The target was a type II toxin-antitoxin system VapC family toxin from an Alphaproteobacteria bacterium.

Target sequence: MKILFDSHALFWFLYGDRRFSKRARAVIEADETISVASAVSVWEFANKFRLGKWPEANHIANFFLETMAEQGMEVLPISAPHAQRAGLIEGAHRDPFDRMLAAQSQIEQMPLVTADPAFKAFGIRTIW

Starting nanobody, numbered sequentially like the target: EVQLLESGGGLVQPGGSLRLSCAASGRTSDILAMAWFRQAPGKERELVSEIMRRGRKNYADSVKGRFTISRDNSKNTLYLQMNSLKPEDTAVYYCNALVQEDDGIKLYWGQGTLVTVSS

Backbone model:
Amino acid sequence: MKILFDSHALFWFLYGDRRFSKRARAVIEADETISVASAVSVWEFANKFRLGKWPEANHIANFFLETMAEQGMEVLPISAPHAQRAGLIEGAHRDPFDRMLAAQSQIEQMPLVTADPAFKAFGIRTIW
Amino acid sequence: EVQLLESGGGLVQPGGSLRLSCAASGRTSDILAMAWFRQAPGKERELVSEIMRRGRKNYADSVKGRFTISRDNSKNTLYLQMNSLKPEDTAVYYCNALVQEDDGIKLYWGQGTLVTVSS
Repeated sequence: MKILFDSHALFWFLYGDRRFSKRARAVIEADETISVASAVSVWEFANKFRLGKWPEANHIANFFLETMAEQGMEVLPISAPHAQRAGLIEGAHRDPFDRMLAAQSQIEQMPLVTADPAFKAFGIRTIW
Repeated sequence: EVQLLESGGGLVQPGGSLRLSCAASGRTSDILAMAWFRQAPGKERELVSEIMRRGRKNYADSVKGRFTISRDNSKNTLYLQMNSLKPEDTAVYYCNALVQEDDGIKLYWGQGTLVTVSS
């Protein structure tokens, strides 16, 4: 089973933050589970760091690909179908990073690891 | 909160070595990651190396094979061993730390230590 991380869940998982769900960690650690990180997450880390909105992301923004390789995580690129779906998806959610993650979760049929209940409005399966 | 103090900078000839230290004090058990950054005159601050709490290390391409990051948890001290130094390594080197606090992860910086690589 492939699972997709939202950006905050990925950050918490990588740095060992106490807020990361014990249940989600158990799913991630199952032998059959393949962890996937979206290219949108590195864009979110880098963009929010540059804007001063997420200063703590400066480490992962600089070492994203190296960290994904060391963790054995797949990196999912953004495709034109992903971008089209993200732009057209109905729902109140306005954050373009979250809309992209929801679109990728739908198209690639991967549950999204997230603590944010707002993702339920996209009709995707979430793990937490 | 965490306080960080760098030391070990100085003047060294090309090809030489230095070891930088960053002493951490305060809530050091809550440190999630520590890193070295550097800022050369007229340039933006750049990430040099990071070490995570579980020991994972990352390096910028420009320093791979020459620099080694390490941490001594018993002394709460971060190290950067710099070998085969080049004039382009001249910079102020800063330590920082990501720290778990009640209201989230916070970033703390040291004051910096100057490294000059010159003939």

All structures and outcomes were computational predictions, and none was tested experimentally.

The mutant R53N+I105L scored below the starting nanobody, which served as the first template. Binder R53 (CDR2) had hydrogen-bonded to the backbone of target G16, and binder I105 (CDR3) had rested against target F11, D17 and E56. The mutant could not be placed reliably, leaving the responsible swap unknown.

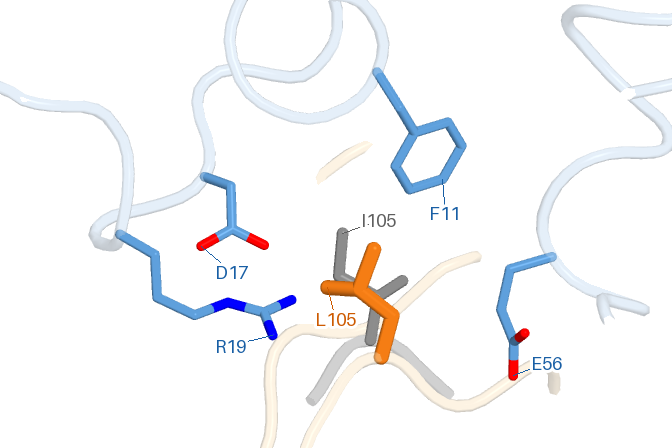
I105L overlaid on the template's pose near target F11, D17, R19 and E56, with the old side chain gray, the new one orange and target residues blue. Throughout, dashed lines are the polar contacts of just the one model drawn; the discussion ignores those that don't recur across predictions.

R53Y+L98N was predicted to be neutral and was not retained. The tyrosine exchanged the arginine's hydrogen bond for packing against target Y15 and G16. In CDR3, binder L98 had touched target Y15, E56 and H59; asparagine kept Y15 and hydrogen-bonded to the E56 backbone. The gains and losses may have balanced.

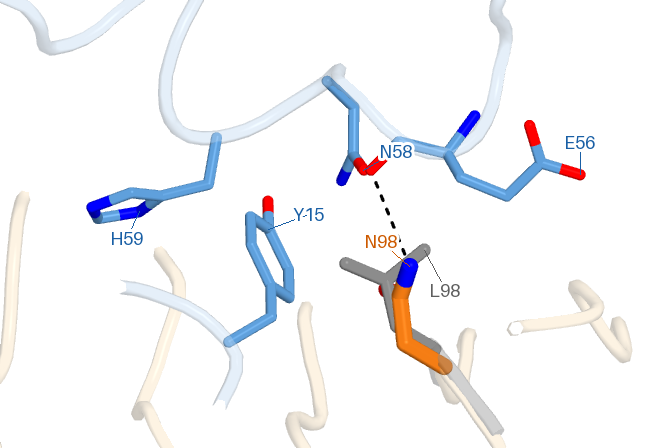
L98N beside target Y15, E56, N58 and H59.

With E50Y+L98V, the modelled interface deteriorated, and no dependable pose emerged. Binder E50 (CDR2) had hydrogen-bonded to target Y15 and H59 while packing against H59 and F63. A tyrosine ring might have crowded this site, although the shorter valine at binder position 98 could also have contributed.

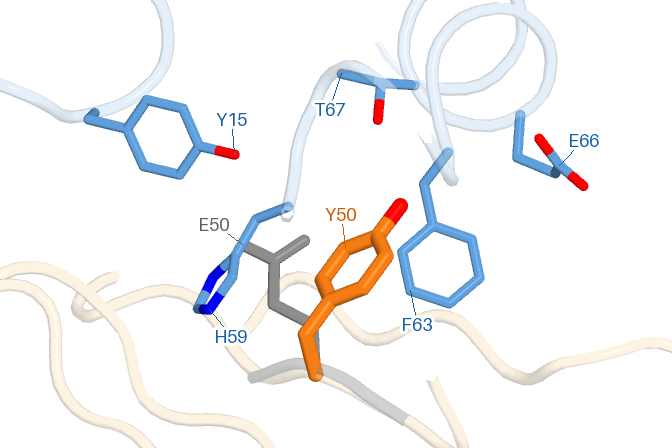
E50Y superimposed on the template's pose, with target Y15, H59, F63, E66 and T67.

E50F+N58E+I105H was inferior by the score, and its placement was uncertain. Phenylalanine could not reproduce the hydrogen bonds of binder E50. Binder N58 (CDR2), which had lain against target F63, became negatively charged near an acidic target helix, and binder I105 gave way to a polar ring. Any of these might have been costly.

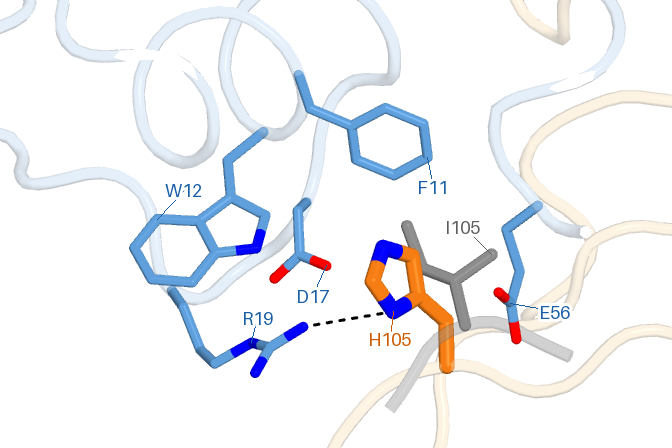
I105H with target F11, W12, D17, R19 and E56.

The CDR2 mutant E50T+Y59F scored level with the template and was set aside. Threonine still packed against target H59 but lacked the glutamate's hydrogen bonds, and binder A35, F37 and N96 lost their contacts with H59. Binder residue 59 only grazed target F63 in either form. The contacts did not explain why these losses were tolerated.

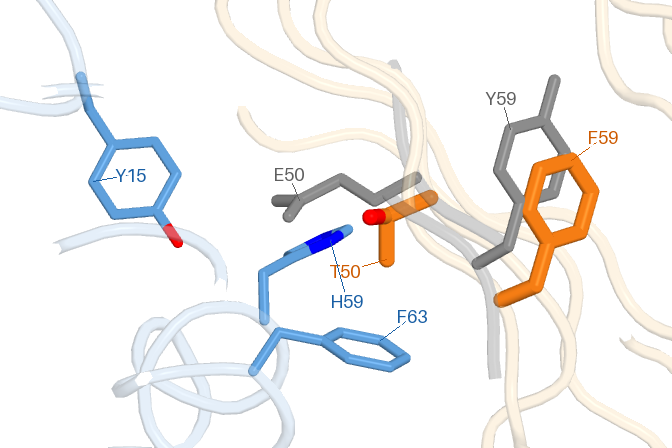
E50T and Y59F near target Y15, H59 and F63.

N58S+D102L left predicted binding essentially unchanged, so the template stood. Serine preserved the contact of binder position 58 with target F63, and binder framework residue L47 gained one with target H59. Position 102 in CDR3 made no persistent contact as either aspartate or leucine.

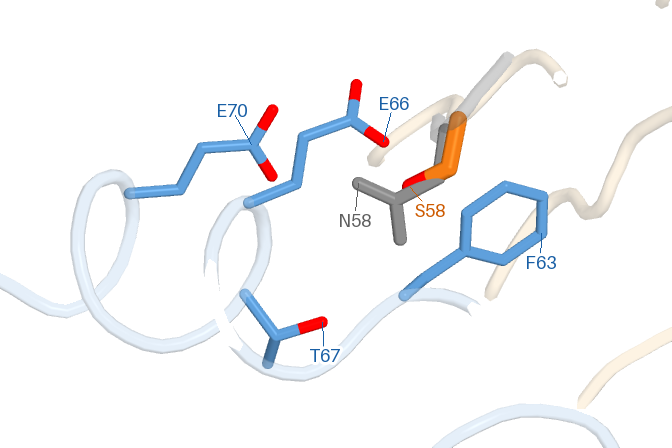
N58S alongside target F63, E66, T67 and E70.

R56F+V99I+G104Q scored far above the template and replaced it. Binder R56 (CDR2) had packed against target E70 and Q71, forming a salt bridge with E70. Phenylalanine instead lay along E66, T67 and E70, suggesting that nonpolar packing on this helix could substitute for the charge pair. In CDR3, residue 99 still lacked a stable contact and residue 104 still only brushed target R19. However, binder Q100 gained a hydrogen bond to target D17, and the binder D103 backbone gained one to target R19. The benefit could have come from either loop.

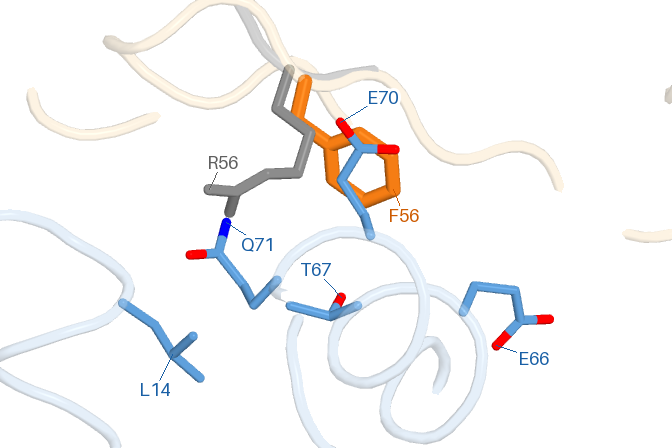
R56F with target L14, E66, T67, E70 and Q71.

Predicted binding was much weaker for E50G+F56A. Glycine lost the hydrogen bonds to target Y15 and H59 and scarcely reached H59 or F63, while alanine retained only target E70. Binder F37 also parted from target H59, and binder R53 from target G16. Shortening both side chains probably left the interface underfilled.

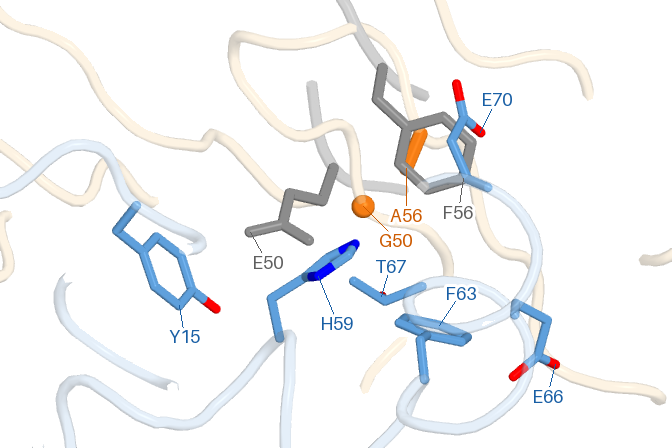
E50G and F56A facing target Y15, H59, F63, E66, T67 and E70.

The CDR3 mutant Q104E+L107V was superior by the score and became the template. Binder L107 had touched target P55, whereas valine contacted both P55 and E56; binder I105 meanwhile lost target D17. Glutamate remained only marginally in contact with target R19, though it might have been attracted to that positive charge. The contributions of packing and charge were not separated.

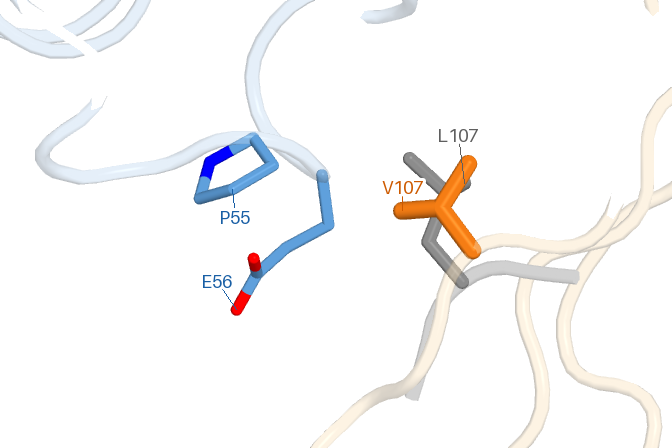
L107V next to target P55 and E56.

D30T+L32I+A33S, all in CDR1, was predicted to be strongly deleterious and yielded no trustworthy pose. Binder D30 had only skimmed target R18 in this template, but binder L32 and A33 both packed against target Y15. Altered branching and an added hydroxyl may have disturbed the nonpolar fit around that ring.

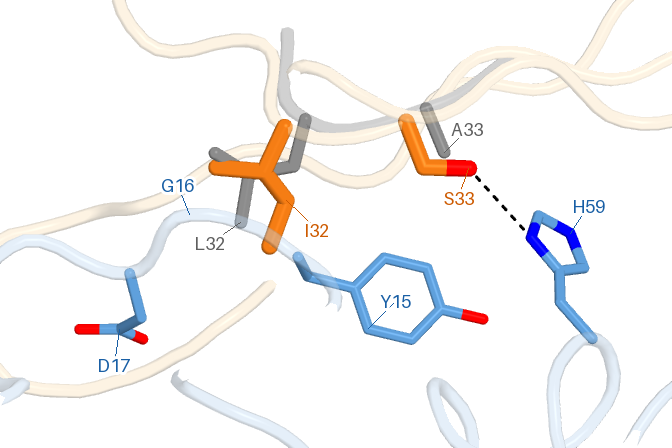
A33S and L32I near target Y15, G16, D17 and H59.

L32A+D103Y scored below the template. Alanine still touched target Y15, with less surface to offer. In CDR3, tyrosine kept the backbone hydrogen bond to target R19 but lost the aspartate's packing and negative charge. Among other shifts, binder R53 moved its hydrogen bond from the backbone of target G16 to that of Y15. Either swap could have accounted for the decline.

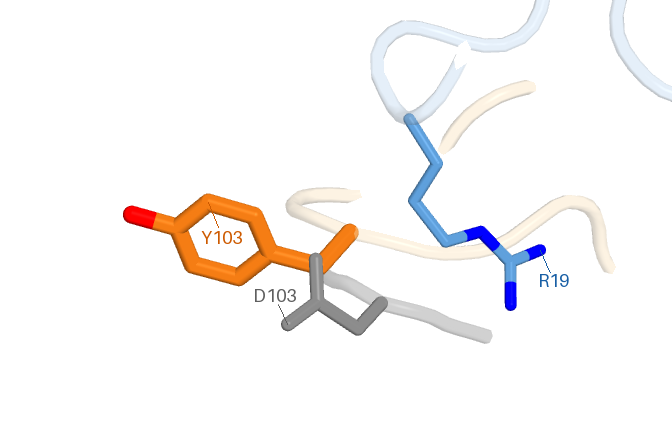
D103Y beside target R19.

F56M+D103E made no appreciable difference to the score and was not adopted. Binder F56, which had settled against target Q71 in this template, gave way to a methionine lying on target T67 and E70. Glutamate lost the packing on target R19 but preserved the backbone hydrogen bond and the charge. Both swaps conserved the general chemistry, which may explain their tolerance.

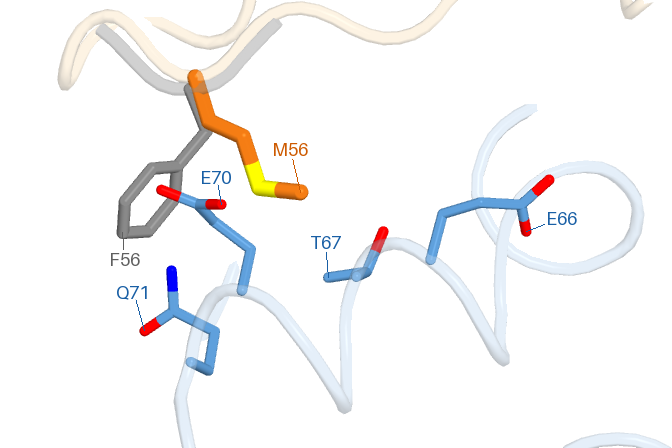
F56M with target E66, T67, E70 and Q71.

The modelled interface deteriorated sharply with M52H+Y59D in CDR2. Histidine contacted target Y15 as methionine had, and aspartate, like tyrosine, hardly reached target F63. Binder F56 gained target T67, but binder E50 lost its hydrogen bond to target Y15. That loss was an incomplete explanation, since the E50T mutant had tolerated it; the rigid, polar histidine or the added charge may also have mattered.

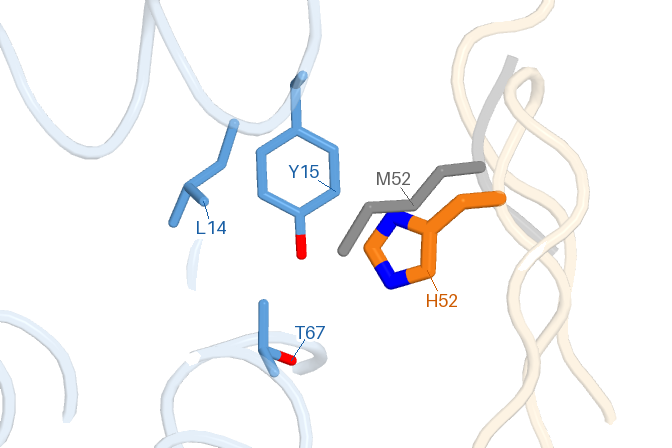
M52H near target L14, Y15 and T67.

A35I+D103L was far inferior by the score. Binder A35 (CDR1) had been at the limit of contact with target H59, and isoleucine packed against it. Leucine kept both the packing and the backbone hydrogen bond to target R19. The contacts alone did not account for the drop, although crowding at H59 or loss of the negative charge near R19 was plausible.

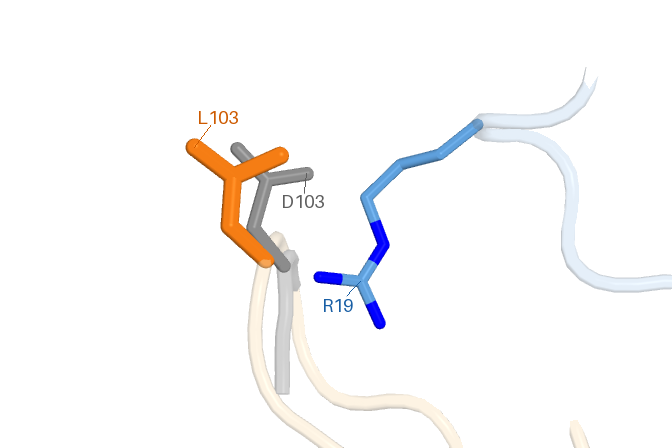
D103L beside target R19.

For N58V+N96Q+V107Y, predicted binding was much weaker, with no reliable placement. In the template, binder N58 packed against target F63 and hydrogen-bonded to T67, while binder N96 (CDR3) hydrogen-bonded to target H59. Valine removed a polar group, glutamine displaced another, and tyrosine added bulk where binder V107 had met target P55 and E56. No single swap could be blamed.

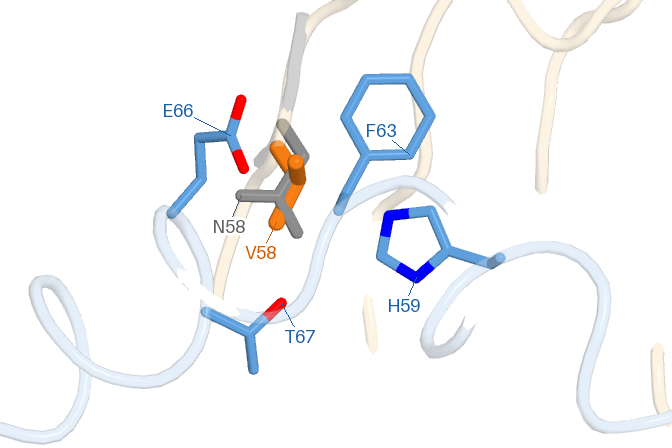
N58V with target H59, F63, E66 and T67.

F56L+I105V was predicted to be beneficial and was carried forward as the template. Leucine packed against target T67 and E70 instead of Q71. Valine gave up the isoleucine's contact with target F11 and kept E56. Because methionine had reached the same residues as leucine without a gain, the contacts did not settle the cause; a subtler fit at either position may have helped.

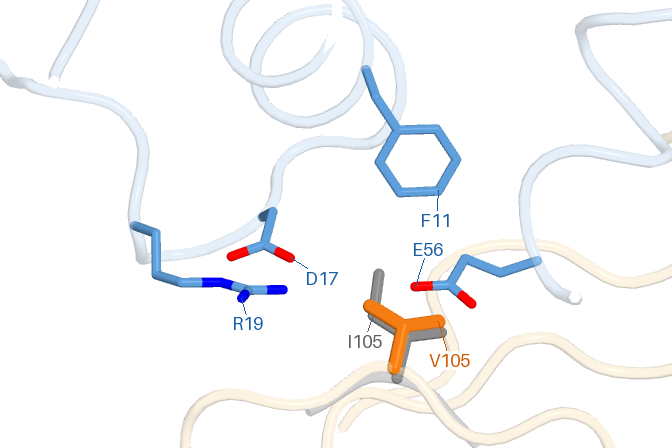
I105V near target F11, D17, R19 and E56.

The CDR3 mutant L98Q+Q100Y+D103Q scored far below the template and lacked a credible pose. Binder Q100 had hydrogen-bonded to target D17 and the R18 backbone, an arrangement that tyrosine was unlikely to reproduce. The other swaps put a longer polar side chain against target Y15, E56 and H59, and removed the negative charge beside target R19.

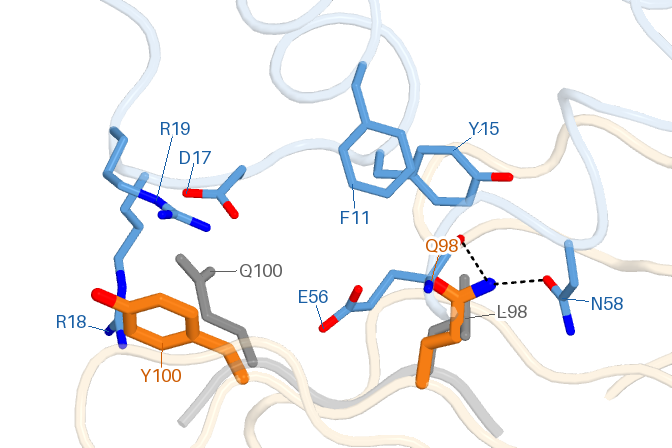
Q100Y and L98Q with target F11, Y15, D17, R18, R19, E56 and N58.

The best design overall was therefore the F56L+I105V mutant, which differed from the starting nanobody by R56L+V99I+G104E+I105V+L107V. It scored far above the start, and its interface was modelled with confidence.

Final sequence: EVQLLESGGGLVQPGGSLRLSCAASGRTSDILAMAWFRQAPGKERELVSEIMRRGLKNYADSVKGRFTISRDNSKNTLYLQMNSLKPEDTAVYYCNALIQEDDEVKVYWGQGTLVTVSS

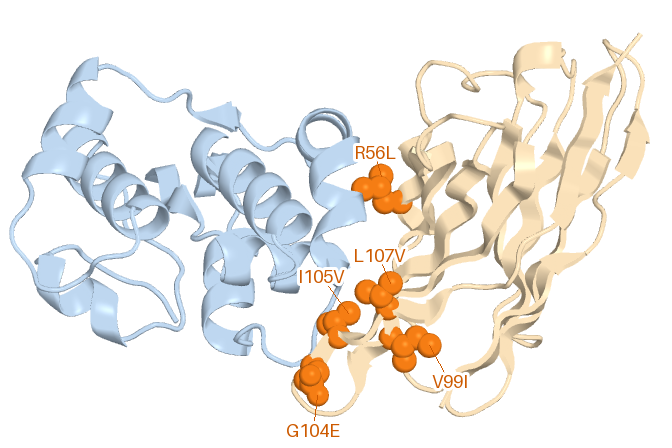
The final complex, with the target pale blue, the binder pale orange and side chains differing from the start as orange spheres.

The predictions favored a binder that enclosed target Y15, H59 and F63, although every swap was assessed in combination with others. Nonpolar L32, A33, M52 and L98 of the binder surrounded Y15, and its framework F37 and L47 covered the helix bearing H59. Binder E50 and N96 supplied hydrogen bonds to this core, though neither bond set was indispensable. Along the target loop from G16 to R19, the best design used polar groups: R53, Q100, the backbones of residues 102 and 103, and acidic D30 and D103.

At the edges, the predictions favored a medium or large hydrophobic side chain at binder position 56, against target T67 and E70, and compact valines at 105 and 107, by target P55 and E56. Poorly scoring mutants suggested avoiding aromatics or glycine at binder position 50, alanine at 56, added bulk at 35, 96, 100 or 107, uncharged residues at 103, and changes at 32, 33 or 52 around target Y15.